The target is holo-[acyl-carrier-protein] synthase from Erysipelotrichales.

Target sequence: MIKGIGCDIVDLNRLNDCLDEFACKILTFKEFEIYRNKKTDKQKREFLGGRFAGKEAFFKAVGIEEKLVSFNDVEILNDTNGKPFLNYVNSYISIAHENDYAIAYVIVEV

Starting minibinder: MSKEQQDKMMQNLLAFMFYMAKEKANGGKKPSEKDLDEIMAMAQKEMDEAKKDPEEYKEVEKELDEWIKSQ

The structures and binding effects described here may be plausible, but all are computed rather than measured.

## Candidate 1

F16→M/A21→E, both in the binder's first helix, is predicted to impair binding relative to the starting design. The F16 ring rests against target C24, L27, F29 and F32, a largely hydrophobic patch, while A21 has no consistent contact. The candidate cannot be placed reliably on the target, so the roles of the slimmer methionine and the added charge are unclear. The starting design remains the baseline.

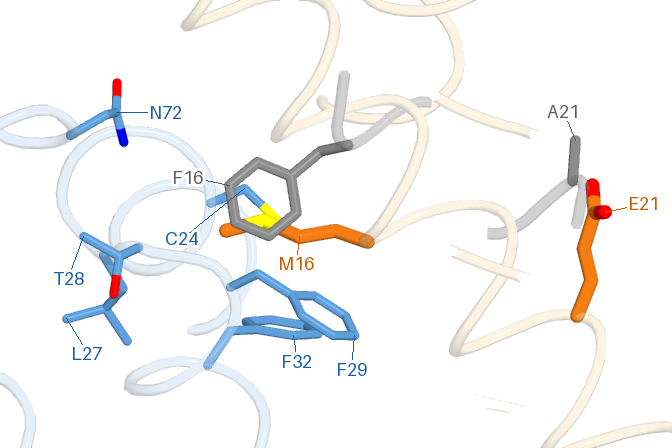
F16→M/A21→E near target C24, L27, F29 and F32, with old side chains in gray, new ones in orange and target residues in blue. Dashes in these pictures mark polar contacts in a single prediction; the discussion ignores those that don't recur across predictions.

## Candidate 2

M9→L/N12→E is inferior by the score and is dropped. In helix 1, M9 has no stable partner, whereas N12 hydrogen-bonds to target S70 and N72. Glutamate lacks asparagine's hydrogen-bond donor, which could matter in this pose, but the candidate's binding mode is too uncertain to tell.

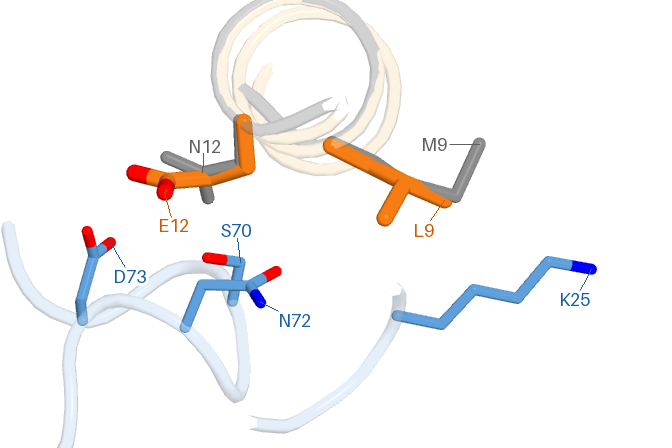
M9→L/N12→E laid onto the baseline pose, with target S70, N72 and D73.

## Candidate 3

With F16→W/I68→T, the design is predicted to impair binding compared with the baseline, which stands. Tryptophan brings a larger ring to the position facing the hydrophobic patch. Threonine shortens the helix 3 side chain that leans on target E21 and makes it more polar. No dependable pose emerges to show which change matters.

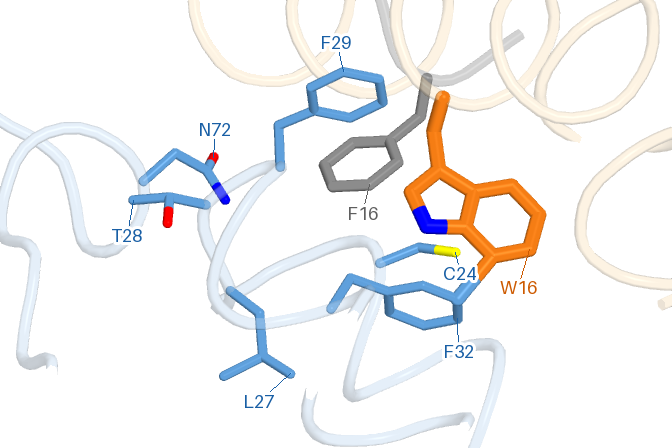
F16→W beside target C24, L27, F29 and F32.

## Candidate 4

The score rates K8→L/Y19→F inferior, and neither substitution is kept. In helix 1, K8 lies against target S70 and forms a salt bridge with D73, while Y19 contacts target F29 and hydrogen-bonds to E33. Removing both the charge and the hydroxyl may cost two polar anchors, though the candidate's placement is unresolved.

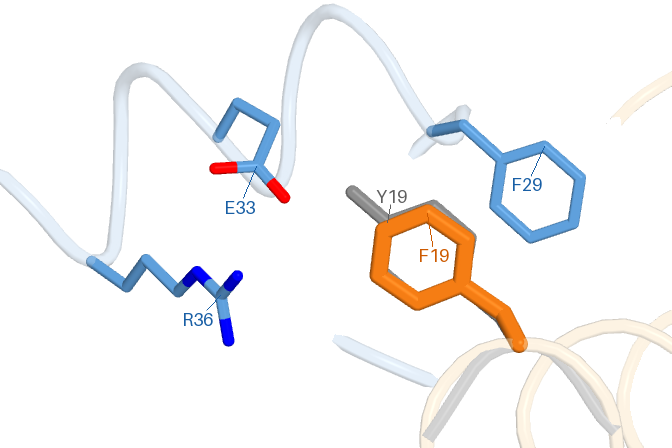
Y19→F laid onto the baseline pose, with target F29, E33 and R36.

## Candidate 5

F16→M/K30→A is predicted to improve binding greatly and becomes the baseline. M16 keeps the ring's contacts with target C24, F29 and F32 but lets go of L27. Binder K30, in a loop, lay against target E33; alanine only grazes N37.

The binder also shifts. Its Y19 gains contact with target F32 and E33, and its Q5 hydrogen-bonds to D73, while K8 leaves S70 and N12 loses its bond to N72. Smaller or more flexible side chains may let helix 1 settle differently. Neither substitution earns the credit alone, and candidate 1 shows that the effect of M16 depends on what accompanies it.

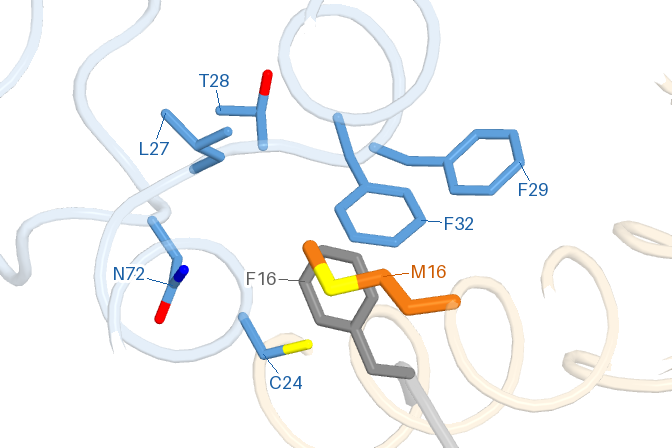
F16→M among target C24, L27, F29 and F32.

## Candidate 6

Y19→F/L36→Y is far inferior by the score and is discarded. Binder Y19 now spans target F29, F32, E33 and R36, and L36, in helix 2, sits against F29 and E33. The lost hydroxyl or the added bulk could disturb this shared surface, but no credible pose is available to check.

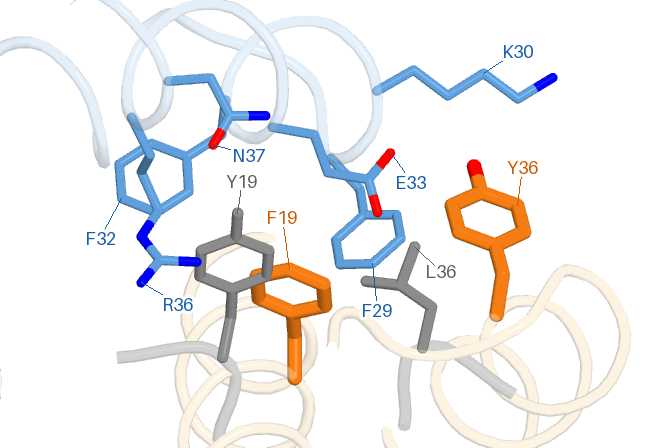
Y19→F/L36→Y near target F29, F32, E33 and R36.

## Candidate 7

Q71→Y, at the binder's C-terminus, is predicted to impair binding, so glutamine stays. Both side chains rest on target D20, meaning the ring finds no new partner. Elsewhere, binder M20 loses contact with target R36, though how a terminal substitution would cause that is unclear.

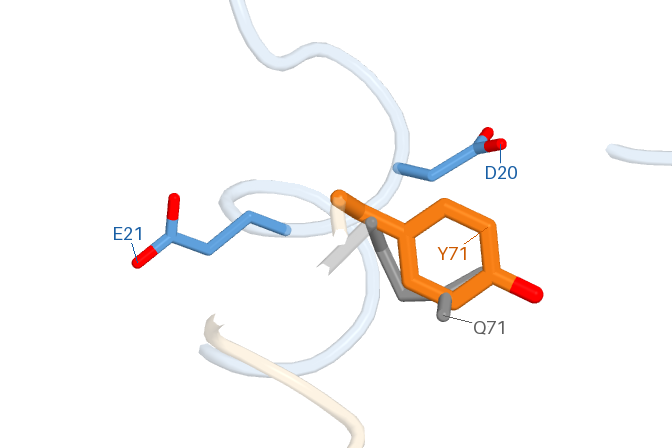
Q71→Y next to target D20 and E21.

## Candidate 8

On its own, M9→L is superior by the score and joins the baseline. Methionine only brushes target N72, whereas leucine sits firmly against it. The branched, less flexible side chain probably fits this spot better, enough to outweigh the contact lost between binder I68 and target E21.

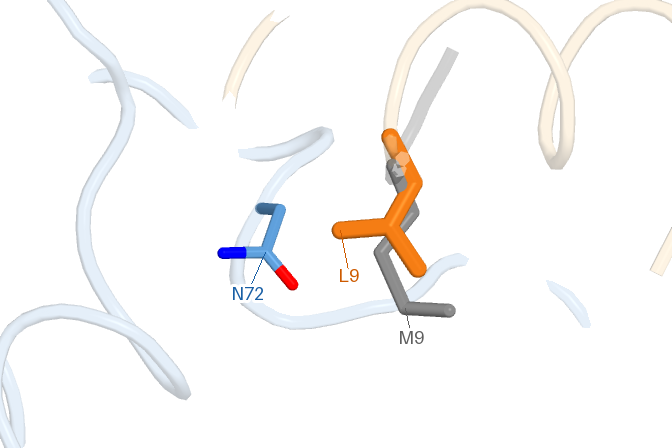
M9→L beside target N72.

## Candidate 9

Q5→E/L13→E, both in helix 1, is predicted to impair binding severely and is set aside. Q5 lightly touches target L68, V69 and D73, and glutamate puts a negative charge close to that aspartate. L13 rests on target C24, but E13 finds no lasting partner. Repulsion and lost packing are both plausible causes.

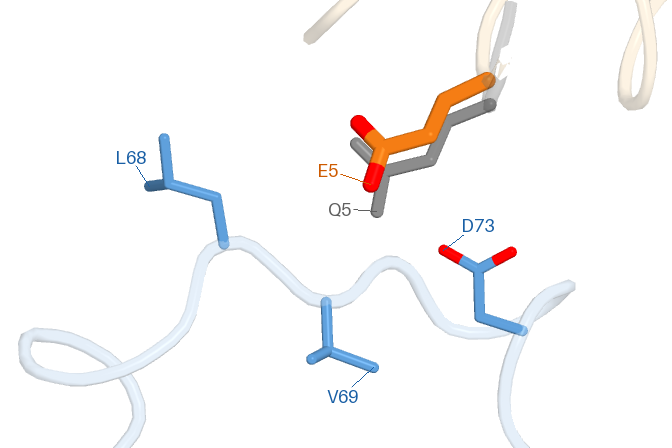
Q5→E near target L68, V69 and D73.

## Candidate 10

A15→V/L36→R comes out inferior by the score, leaving the baseline unchanged. Valine contacts target F29 as alanine does, and arginine turns leucine's packing on target E33 into a salt bridge. However, binder L9, M16 and I68 lose target N72, T28 and K25 respectively, although I68 regains E21. The new charge pair apparently does not offset these losses.

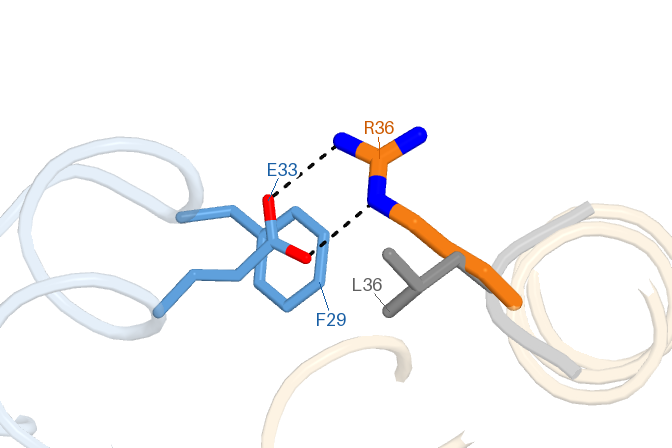
L36→R with target F29 and E33.

## Candidate 11

M1→I leaves the score essentially unchanged and is not adopted. The N-terminal methionine only skims target S70, and isoleucine has no regular contact. Binder M16 and I68 lose target T28 and K25 with little effect, suggesting that these contacts, like position 1 itself, are peripheral.

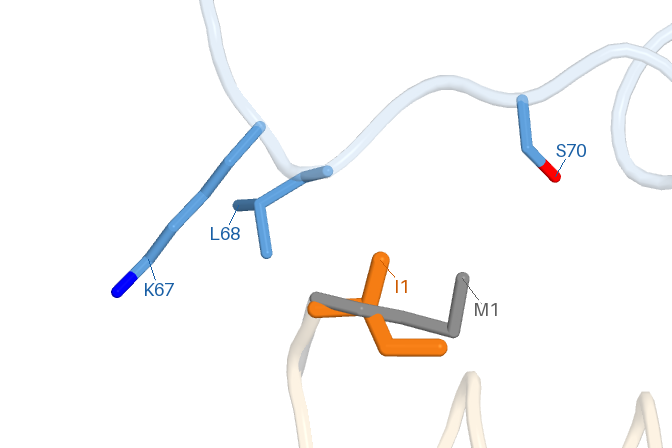
M1→I near target K67, L68 and S70.

## Candidate 12

A large drop in predicted binding follows L13→V/I68→S, which is rejected. Binder L13 and I68 both lie against target C24, and I68 also reaches K25. Valine and serine only graze C24, with serine also brushing E21, and binder M16 loses target T28. The shorter side chains probably leave this area poorly covered.

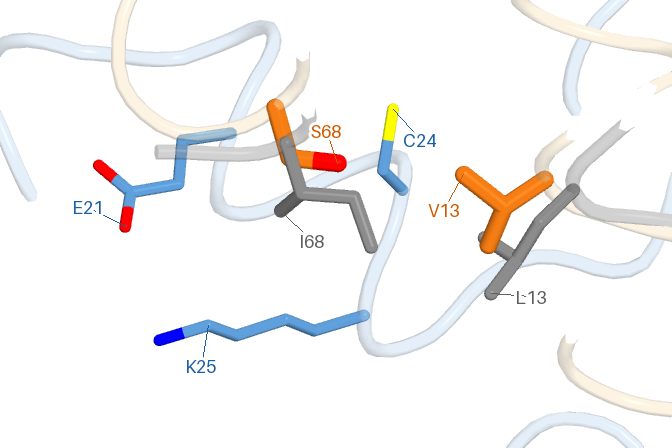
L13→V/I68→S around target E21, C24 and K25.

## Candidate 13

N12→E/L13→Q is superior by the score and becomes the baseline. N12 is only loosely near target F29 and N72, whereas the longer glutamate lies against T28 and F29. Q13 replaces leucine's packing on target C24 with a hydrogen bond to its backbone, and binder I68 regains target E21.

Glutamine can donate a hydrogen bond, which glutamate and valine at position 13 cannot. N12→E fared differently in candidate 2, where it replaced an asparagine still bonded to target S70 and N72. The two substitutions' shares of the gain remain unknown.

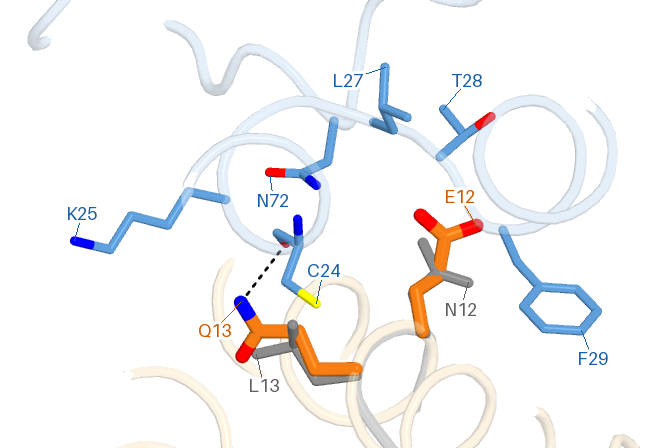
N12→E/L13→Q with target C24, T28, F29 and N72.

## Candidate 14

I68→P is predicted to impair binding sharply, and isoleucine is retained. Isoleucine covers target E21, C24 and K25, while proline reaches only E21. Binder K69 picks up target E21, but E12 loses target T28 and Q71 loses D20. Proline has no backbone NH, so it may distort the end of helix 3 as well as covering less surface.

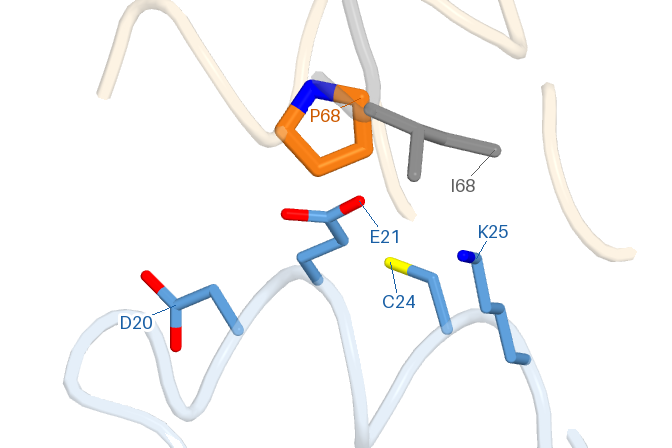
I68→P near target D20, E21, C24 and K25.

## Candidate 15

By the score, E12→R/W67→M is much inferior, so the baseline holds. The first substitution reverses the charge lying against target T28 and F29. The second removes the broad helix 3 ring that rests on target C24. The model finds no convincing arrangement for the complex, leaving the cause open.

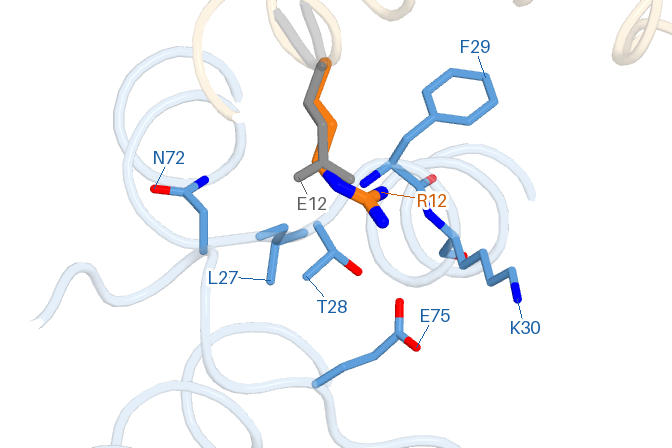
E12→R laid onto the baseline pose, with target T28, F29, K30 and N72.

## Candidate 16

A15→G/L36→F is predicted to impair binding and is not carried forward. Leucine contacts only target E33, while phenylalanine adds target F29 and K30, and binder E12 gains a hydrogen bond to the F29 backbone. Yet glycine nearly loses alanine's contact with F29, and binder I68 leaves target K25. Glycine's missing methyl and poor helix propensity may outweigh the gains.

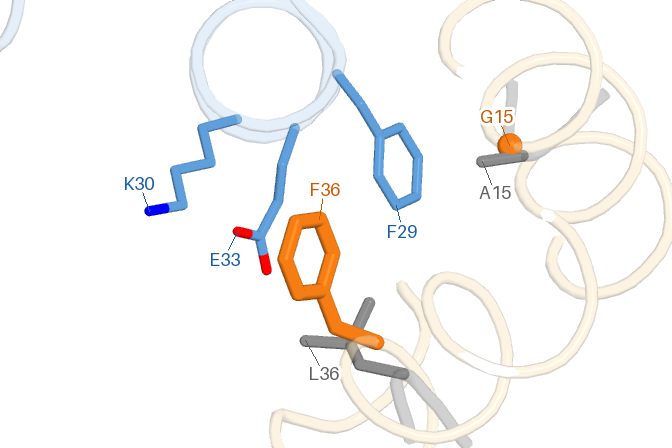
A15→G/L36→F beside target F29, K30 and E33.

## Candidate 17

E23→I/L36→I proves markedly inferior by the score and is abandoned. Binder E23, in helix 1, forms a salt bridge with target R36 that isoleucine cannot make. At binder position 36, facing target E33, the β-branched isoleucine suits a helix less well than leucine. Both could contribute, but the candidate has no trustworthy pose.

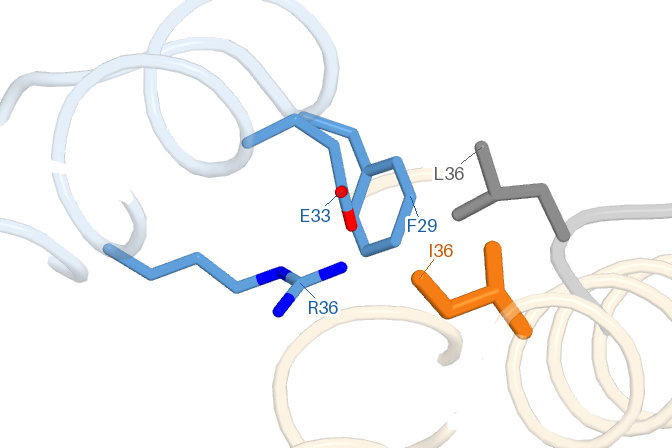
L36→I near target F29, E33 and R36.

## Candidate 18

Q5→L/W67→M is predicted to impair binding, and the baseline stays. Leucine still touches target D73 but cannot reproduce glutamine's hydrogen bond. Methionine fails to keep tryptophan's contact with target C24, and neighboring binder I68 loses target K25. The result may reflect losses at both ends of the binder.

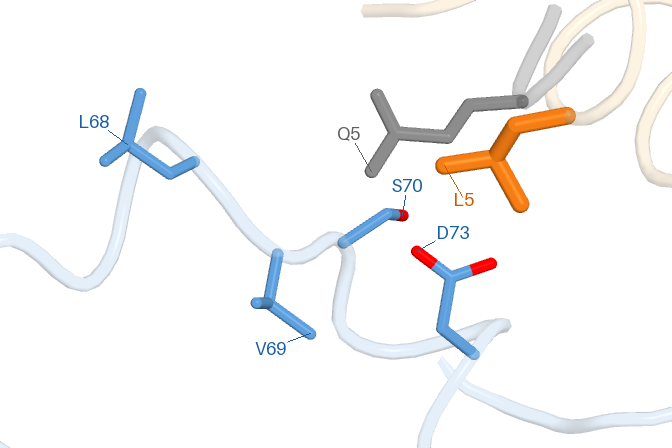
Q5→L near target L68, V69, S70 and D73.

## Candidate 19

The score finds M16→I/L36→F far inferior, and it is not kept. Isoleucine holds target C24 and F32 but loses methionine's contact with F29. Phenylalanine here touches only target E33, as leucine does. Binder E12 gains a hydrogen bond to the target's F29 backbone, but Q13 loses its bond to C24 and M20 leaves target R36. The stiffer, branched isoleucine may fit the patch poorly, although its effect is not isolated.

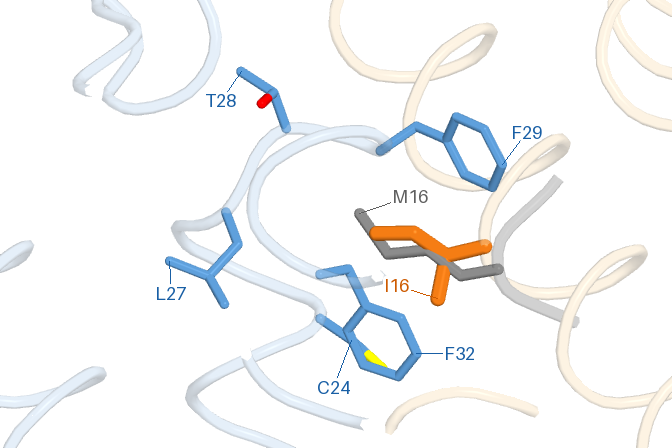
M16→I among target C24, L27, F29 and F32.

## The final design

Candidate 13 is the best overall. It carries M9→L/N12→E/L13→Q/F16→M/K30→A, is far superior to the start by the score, and has a confidently predicted interface.

Final sequence: MSKEQQDKLMQEQLAMMFYMAKEKANGGKAPSEKDLDEIMAMAQKEMDEAKKDPEEYKEVEKELDEWIKSQ

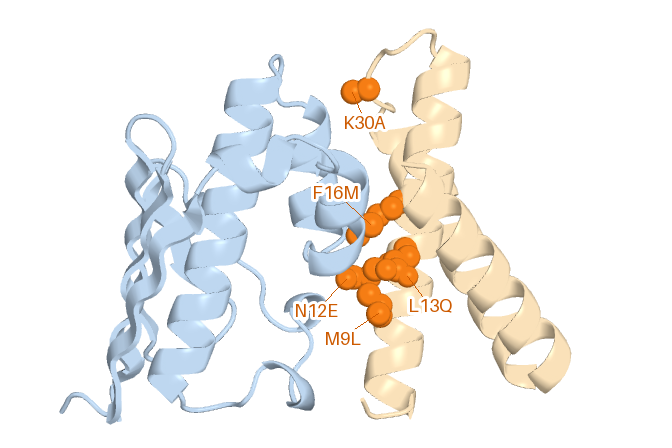
The final complex, with the target in pale blue, the binder in pale orange and side chains that differ from the start as orange spheres.

## What the target wants

The predictions favor a binder whose first helix covers target C24, F29 and F32. Flexible M16 reaches all three, supported by small A15 and helix 2's M40 on F29, and by M20 on F32. Binder Y19 spans target F29, F32, E33 and R36 and hydrogen-bonds to N37, which suits an aromatic ring with a polar tip. From helix 3, large hydrophobic W67 and I68 add cover on C24.

Around this center, the favored binder side chains are a neutral hydrogen-bonding Q5 for target D73, a branched L9 for N72, a long E12 along T28 and F29, a donor such as Q13 for the C24 backbone, and an acidic E23 for R36. Leucine remains the preferred option at binder position 36, and alanine at loop position 30 belongs to the best combination.

The predictions argue against proline at binder position 68 and tyrosine at 71. With less certainty, because the substitutions come in pairs, they also disfavor negative charge beside target D73, smaller side chains around C24, glycine at binder position 15, tryptophan or isoleucine at 16, and removal of the Y19 hydroxyl or the E23 charge. A new salt bridge or added ring is not expected to help if established contacts loosen in exchange.